The target is a bacterial DUF4258 domain-containing protein.

Target sequence: MRIIYTRHFCEQLEERKRNSPVPLTIELIEDTIKNPDLVMQDPKYSKREWRIKKVAGRCFKVIVEDMGKEIVAITLMFDRTLRRKGLCR

Starting nanobody binder, numbered sequentially along the chain: EVQLVESGGGLVQAGGSLRLSCAASGSISSIELIGWYRQAPGKQRVVVASIFGDGGILYSNSVKGRFTISRDNAKNTVYLQMNSLKPEDTAVYYCWLGLSDDSQYWGQGTQVTVSS

In silico complex, binder last:
Amino acid sequence: MRIIYTRHFCEQLEERKRNSPVPLTIELIEDTIKNPDLVMQDPKYSKREWRIKKVAGRCFKVIVEDMGKEIVAITLMFDRTLRRKGLCR
Amino acid sequence: EVQLVESGGGLVQAGGSLRLSCAASGSISSIELIGWYRQAPGKQRVVVASIFGDGGILYSNSVKGRFTISRDNAKNTVYLQMNSLKPEDTAVYYCWLGLSDDSQYWGQGTQVTVSS
């Protein structure tokens, strides 16, 4: 499986690093994409999927488009709504 | 007060299927989340699958592709179709409901046992 990082993803990564509660390493990002704890189809974009890793009680989310042999990483964030609903305990 | 009633659990051989149902009744306001958790012996209760109020569906990665959560038109009944069952799916399965006011309700649980 090959992961493609868009320019937008890279820009978001740099912005998120400034205020991240945990280190945003390539290892965390790849583990989240390849071995998520939770998955959800994006409610707006049917080709997109949320890959979620539980990290220190937080929901680290990477939004991807899974093309089969390739996965395109679109953006990343800590999802506060999922955390508030208790899904990453 | 909201009441949740699960049904459909039981004993099944590995590779088999079960369908769980959960009916919600009572004073139900806006539903933000409805779904299923499970608790295996000696482990903590963890999410299996959930439907959000906007229709979004979330799965534990361990059940993705094998389990399907769905909801009827009334949106007060949720189902979990469990296919390709494995012994590690053995647990008490709980229906769970979260309302917009952050109140949470749990069913009493239904036992699912998968024999090898």

All structures and binding outcomes here are computed predictions that experiments would still have to confirm.

## Round 1

Q: What happens when the binder's CDR2 receives F52->L?

A: The modelled interface is essentially level with the starting design, which is kept. F52 rests against target M40, L82, K85 and L87, whereas the smaller leucine reaches only M40. Binder V47 also loses target L87, and binder N61 trades a hydrogen bond to target P36 for contact with V39. The contacts do not explain why these losses cost so little.

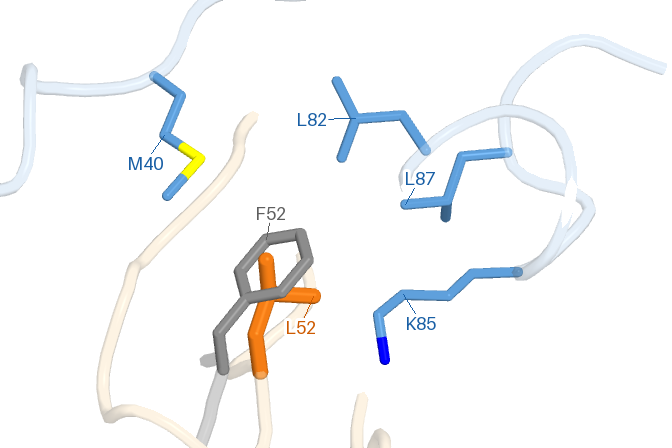
F52->L beside target M40, L82, K85 and L87, with the old side chain gray, the new one orange and target residues blue. The close-ups each come from a single predicted structure, whose polar contacts are dashed; a bond that most other predictions lack is treated as absent in the text.

## Round 2

Q: How does the binder fare with I57->M and L58->M, both in CDR2?

A: The modelled interface deteriorates sharply, and the pair is dropped. I57 only grazes target V39, M40 and Q41, while L58 sits against L38 and M40 on a target strand. With two flexible methionines, the binder has no reliable placement. Hydrophobicity alone seems insufficient, though either replacement could be responsible.

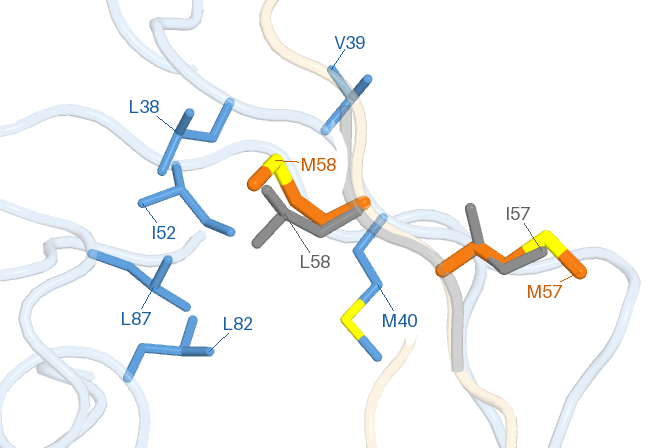
I57->M and L58->M, overlaid on the earlier pose near target L38, V39 and M40.

## Round 3

Q: What does L58->F do on its own in the binder's CDR2?

A: It causes a large deterioration in the modelled interface, so leucine stays. The contacts with target L38 and M40 give way to an uncertain binding position. A rigid aromatic ring may fit this hydrophobic patch poorly.

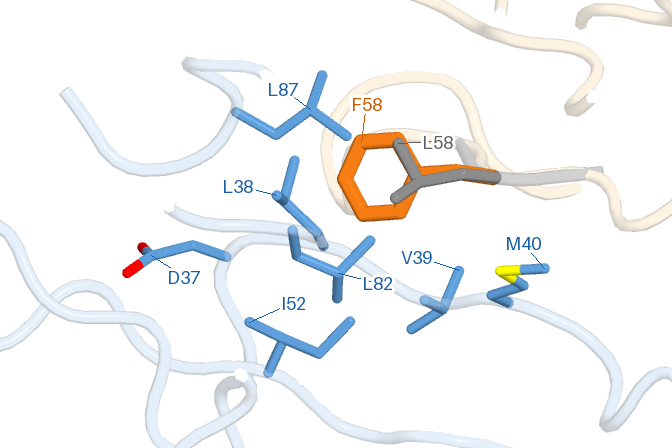
L58->F, overlaid on the earlier pose near target L38, M40, I52 and L87.

## Round 4

Q: What follows from I57->T alone in the binder's CDR2?

A: The modelled interface deteriorates greatly, and I57 is retained. The binder no longer settles convincingly on the target. Isoleucine's faint contact with target V39, M40 and Q41 hardly accounts for this; its larger, nonpolar side chain may instead support the binder's own structure.

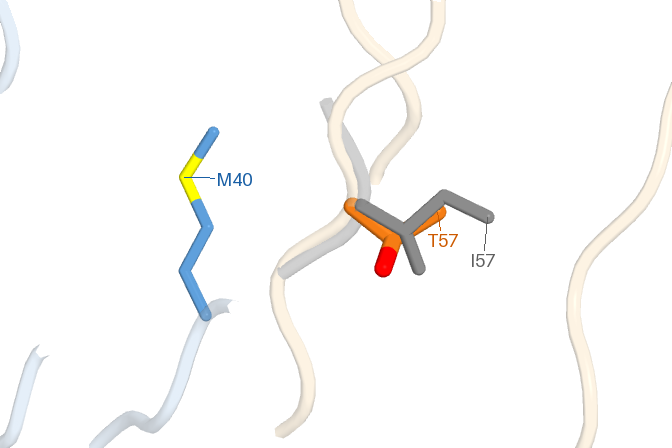
I57->T, overlaid on the earlier pose beside target M40.

## Round 5

Q: What is the effect of the binder replacements I28->T in CDR1 and G53->S in CDR2?

A: The modelled interface improves, and both enter the best design so far. Neither position touches the target consistently, before or after. Elsewhere, binder Y37 gains a hydrogen bond to the backbone of target G86, binder W96 meets target L87, and the backbone of binder L99 hydrogen-bonds to target K85. Binder F52 loses its contact with K85. An indirect adjustment of the loops is plausible, but neither replacement can be credited alone.

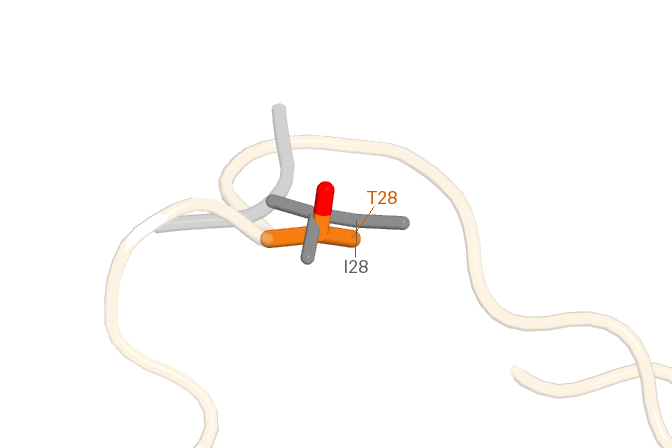
I28->T, with no target residue near enough to be drawn.

## Round 6

Q: How does Q104->E in the binder's CDR3 affect the design?

A: The modelled interface improves greatly, and E104 joins T28 and S53 in the best design so far. Glutamine donates a hydrogen bond to the backbone of target K85; glutamate instead forms a salt bridge with target R89. A negative charge at nearly the same size probably suits this basic stretch of the target, which includes R84, K85 and R89.

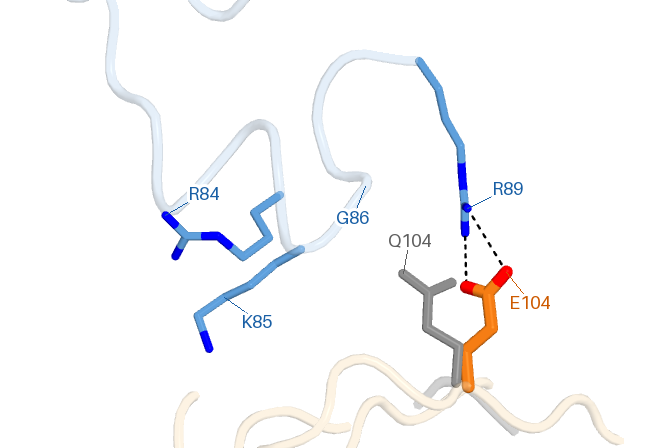
Q104->E beside target R84, K85, G86 and R89.

## Round 7

Q: What comes of L58->I in the binder's CDR2?

A: A steep deterioration of the modelled interface rules it out. Isoleucine keeps target L38 and M40 and adds L82 and L87, while binder E32 gains a salt bridge with target R84. However, binder Y37 loses a hydrogen bond to target R89, and binder W96 shifts from target L87 to K85. Branching closer to the backbone may seat the binder differently, so touching more residues need not mean a better fit.

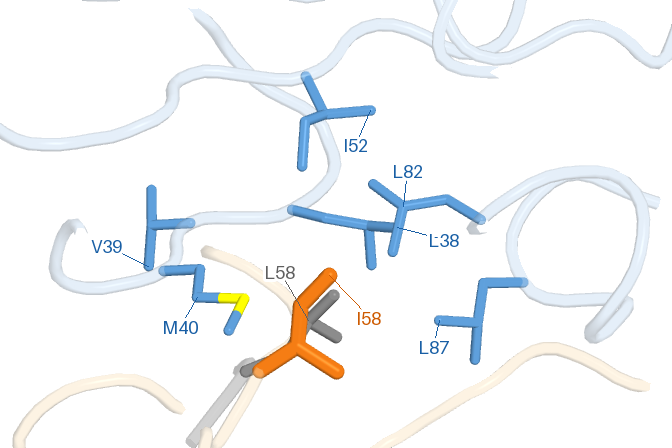
L58->I among target L38, M40, L82 and L87.

## Round 8

Q: How does the binder respond to D54->I with L58->Y in CDR2?

A: The modelled interface deteriorates severely, and neither is kept. D54 has no lasting target contact, L58 lies against target L38 and M40, and the variant cannot be placed with confidence. Tyrosine is the likelier cause, given the result with phenylalanine, but the loss of the aspartate may contribute.

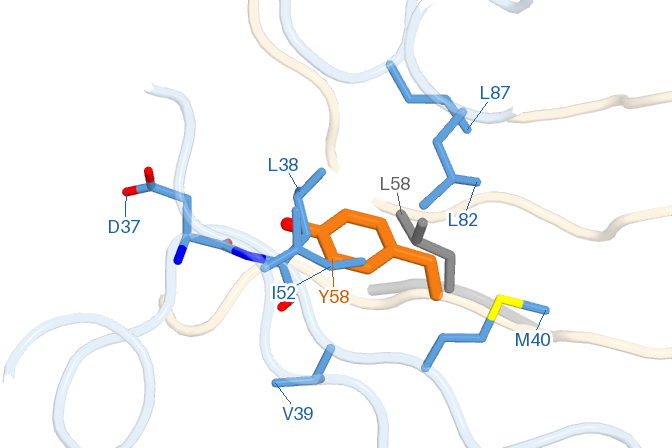
L58->Y, overlaid on the earlier pose near target L38, M40, I52 and L87.

## Round 9

Q: What results from F52->V and Y59->D in the binder's CDR2?

A: The pair is discarded because the modelled interface deteriorates heavily. F52 covers target M40, L82 and L87, and Y59 pairs backbone to backbone with target V39. Afterwards, no dependable arrangement emerges. Valine may be too short for the patch, and aspartate tends to disfavor strand geometry, but their effects cannot be separated.

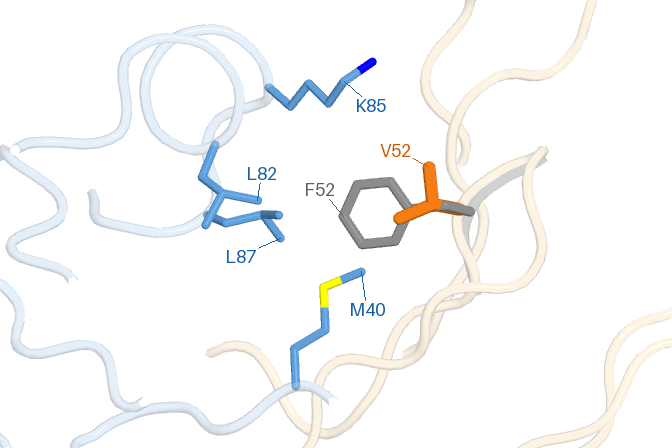
F52->V, overlaid on the earlier pose near target M40, L82, K85 and L87.

## Round 10

Q: What do E32->Q and L33->M do in the binder's CDR1?

A: The modelled interface deteriorates, so both are set aside. Neutral Q32 still touches target K85 but loses the salt bridge that glutamate makes with it. M33 also keeps K85 but lacks leucine's contact with target L87. Binder Y37 loses its hydrogen bond to target R89 as well. Lost charge pairing and lost hydrophobic contact could each play a part.

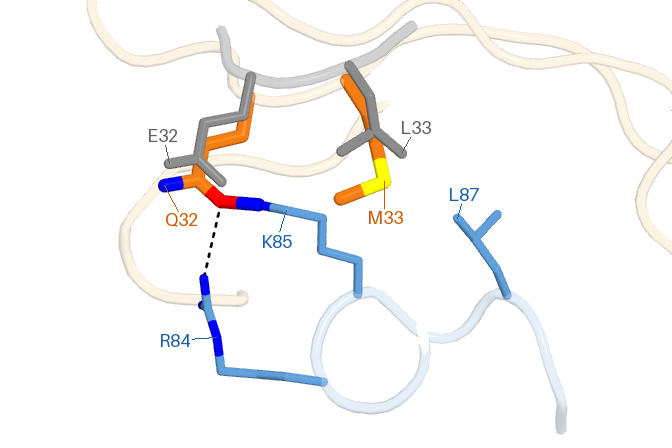
E32->Q and L33->M beside target R84, K85 and L87.

## Round 11

Q: How does the binder do with I57->S in CDR2 and D102->W in CDR3?

A: The modelled interface deteriorates by a wide margin, and the best design so far stands. I57 brushes the target strand around M40, and D102 lies against target R84; the variant's position is unresolved. Serine echoes the polar threonine of round 4, while tryptophan puts bulk in place of an acid beside an arginine. Either could be harmful.

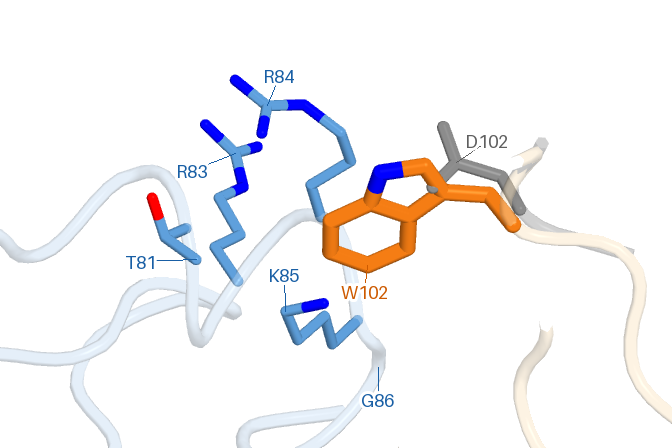
D102->W, overlaid on the earlier pose near target R83, R84 and K85.

## Round 12

Q: What happens with L58->R in the binder's CDR2?

A: Arginine is rejected, as the modelled interface deteriorates drastically. Leucine's contact with target L38 and M40 is replaced by no well-defined complex. A long, charged side chain is probably costly to bury among these nonpolar residues.

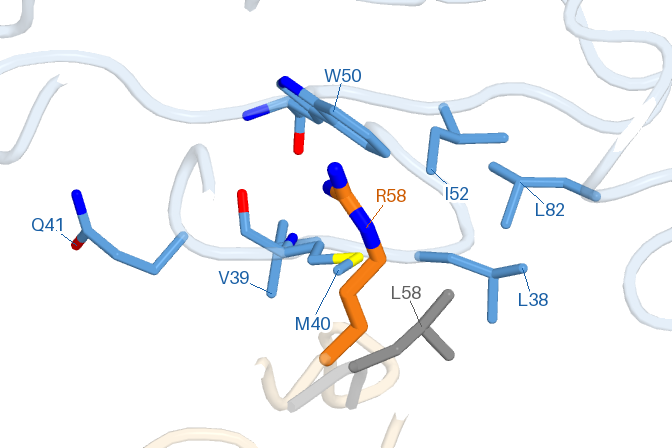
L58->R, overlaid on the earlier pose near target L38, M40, W50 and I52.

## Round 13

Q: What is the outcome of F52->E in the binder's CDR2?

A: The modelled interface deteriorates strongly, so phenylalanine remains. Its ring lies against target M40, L82 and L87, whereas the glutamate variant finds no convincing fit. Since leucine is tolerated in round 1, this site seems to need a sizeable nonpolar group, even with target K85 nearby.

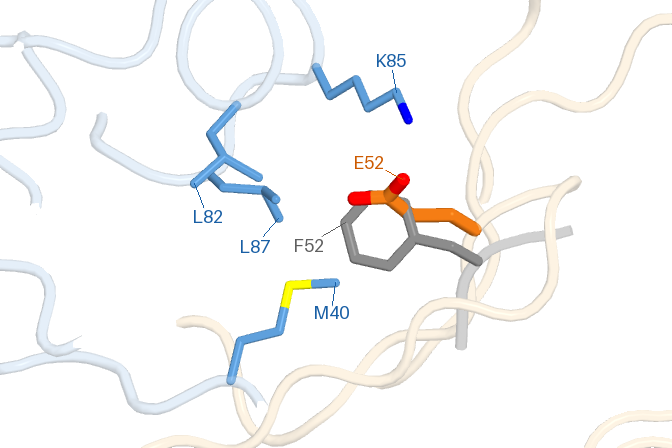
F52->E beside target M40, L82, K85 and L87.

## Round 14

Q: How do G56->A and Y59->E in the binder's CDR2 change things?

A: The modelled interface deteriorates, and neither carries forward. Alanine, like glycine, only skims target M40. E59 preserves the backbone hydrogen bond with target V39 and adds close contact with it, while binder L58 gains target L87. These contacts do not explain the decline, which might reflect reduced loop freedom or the missing tyrosine ring.

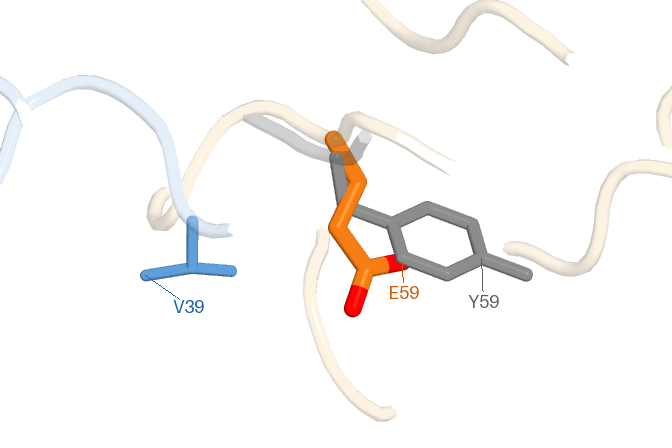
Y59->E beside target V39.

## Round 15

Q: What does L33->P do in the binder's CDR1?

A: The modelled interface suffers a major deterioration, and L33 is kept. Proline still touches target K85 but, like methionine earlier, misses L87. It also restricts the backbone and removes a hydrogen-bond donor, which may explain the larger setback.

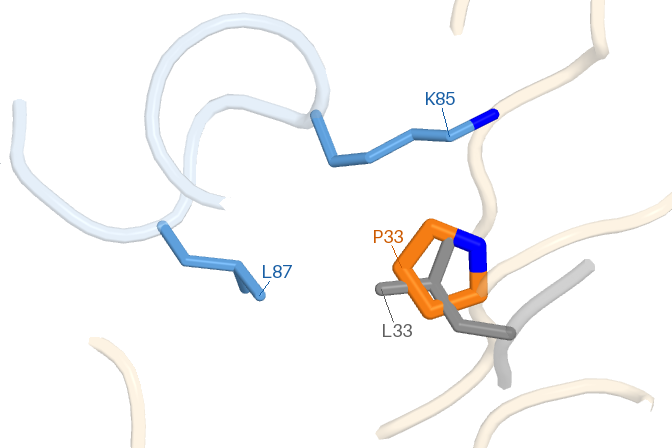
L33->P beside target K85 and L87.

## Round 16

Q: What is the effect of D54->N in the binder's CDR2?

A: The modelled interface is about unchanged, so D54 stays. Neither residue makes sustained contact with the target. The charge here appears dispensable, at least when size and polarity are preserved.

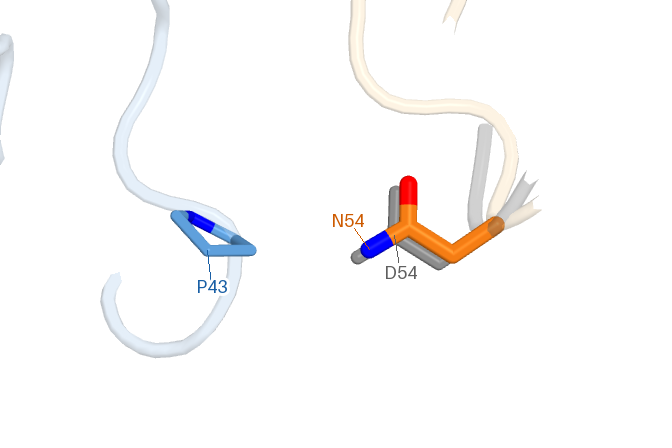
D54->N near target P43.

## Round 17

Q: How does G56->S alone in the binder's CDR2 turn out?

A: The modelled interface deteriorates dramatically, and glycine is retained. G56 makes only glancing contact with target M40, yet serine leaves the binder's placement in doubt. The loop may need glycine's backbone freedom or lack room for a side chain, which would also fit the alanine in round 14.

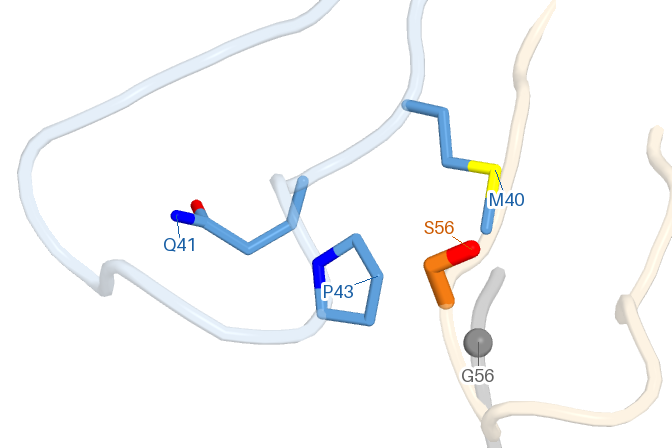
G56->S, overlaid on the earlier pose near target M40, Q41 and P43.

## Round 18

Q: What follows from the binder replacements L33->W in CDR1 and F52->W in CDR2?

A: The modelled interface deteriorates, and the pair is not adopted. W33 keeps target K85, adds G86 and hydrogen-bonds to the backbone of R84. W52 keeps target M40 and L82 and adds W50 and K85. However, both lose target L87, as does binder W96, although binder L58 gains it. The links from binder Y37 to target R89 and binder D102 to target R84 also vanish. Together, the bulky rings may displace more useful contacts than they create.

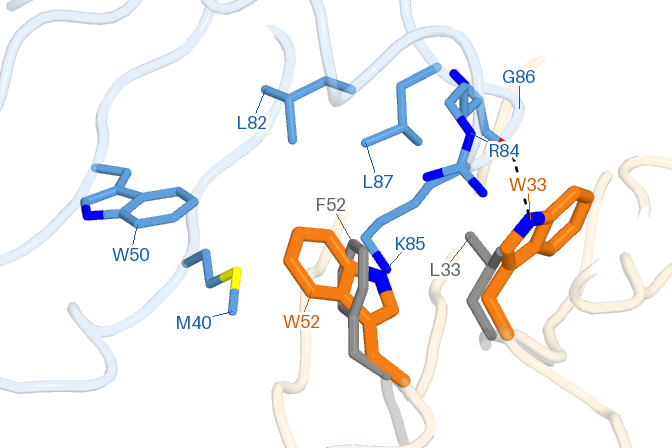
L33->W and F52->W among target M40, W50, L82, R84, K85 and L87.

## Round 19

Q: How does the binder fare with L58->I in CDR2 and E104->G in CDR3?

A: The modelled interface deteriorates profoundly, and both are dropped. L58 contacts target L38 and M40, and E104 pairs with target R89; without them, no trustworthy complex is predicted. Isoleucine alone is already damaging in round 7, and glycine cannot form the salt bridge, which probably compounds the problem.

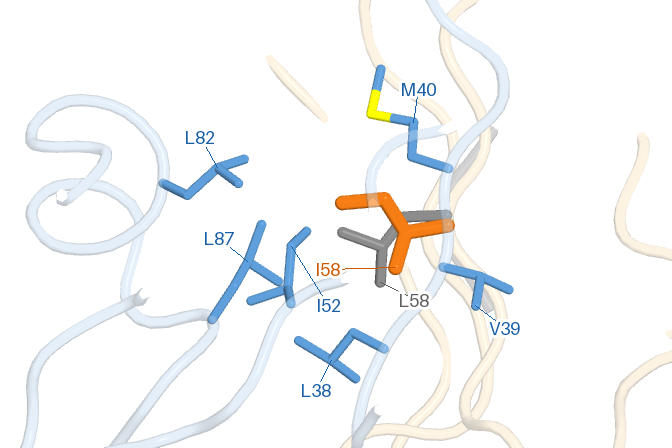
L58->I, overlaid on the earlier pose near target L38, M40, L82 and L87.

## The overall best design

The best design comes from round 6 and carries I28->T, G53->S and Q104->E. Its modelled interface is confidently predicted and greatly improved over the start.

Final sequence: EVQLVESGGGLVQAGGSLRLSCAASGSTSSIELIGWYRQAPGKQRVVVASIFSDGGILYSNSVKGRFTISRDNAKNTVYLQMNSLKPEDTAVYYCWLGLSDDSEYWGQGTQVTVSS

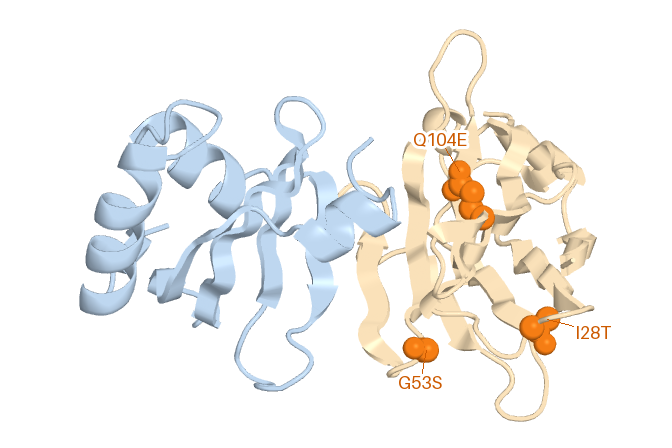
The whole final complex, with the target pale blue, the binder pale orange and side chains that differ from the start as orange spheres.

## What this target wants

The predictions favor nonpolar side chains of the right shape against target L38, M40, L82 and L87. Binder position 58 prefers leucine over everything else tried. Position 52 suits phenylalanine and tolerates leucine, while binder L33 and W96 cover target L87.

For the target's basic stretch, the predictions favor acids: binder E104 paired with R89, E32 paired with K85, and D102 beside R84. Only E104 is tested in isolation. Binder Y37 adds hydrogen bonds to target G86 and R89.

Along the target strand, binder Y59 and N61 pair through their backbones with V39 and D37, and binder K64 forms a salt bridge with target E49. Binder G56 and I57 are best retained despite their light contact, as is the T28 and S53 pair.

The predictions argue against charge at binder positions 52 and 58, aromatic rings or isoleucine at 58, proline at 33, small polar residues at 56 and 57, and tryptophans at 33 and 52 together.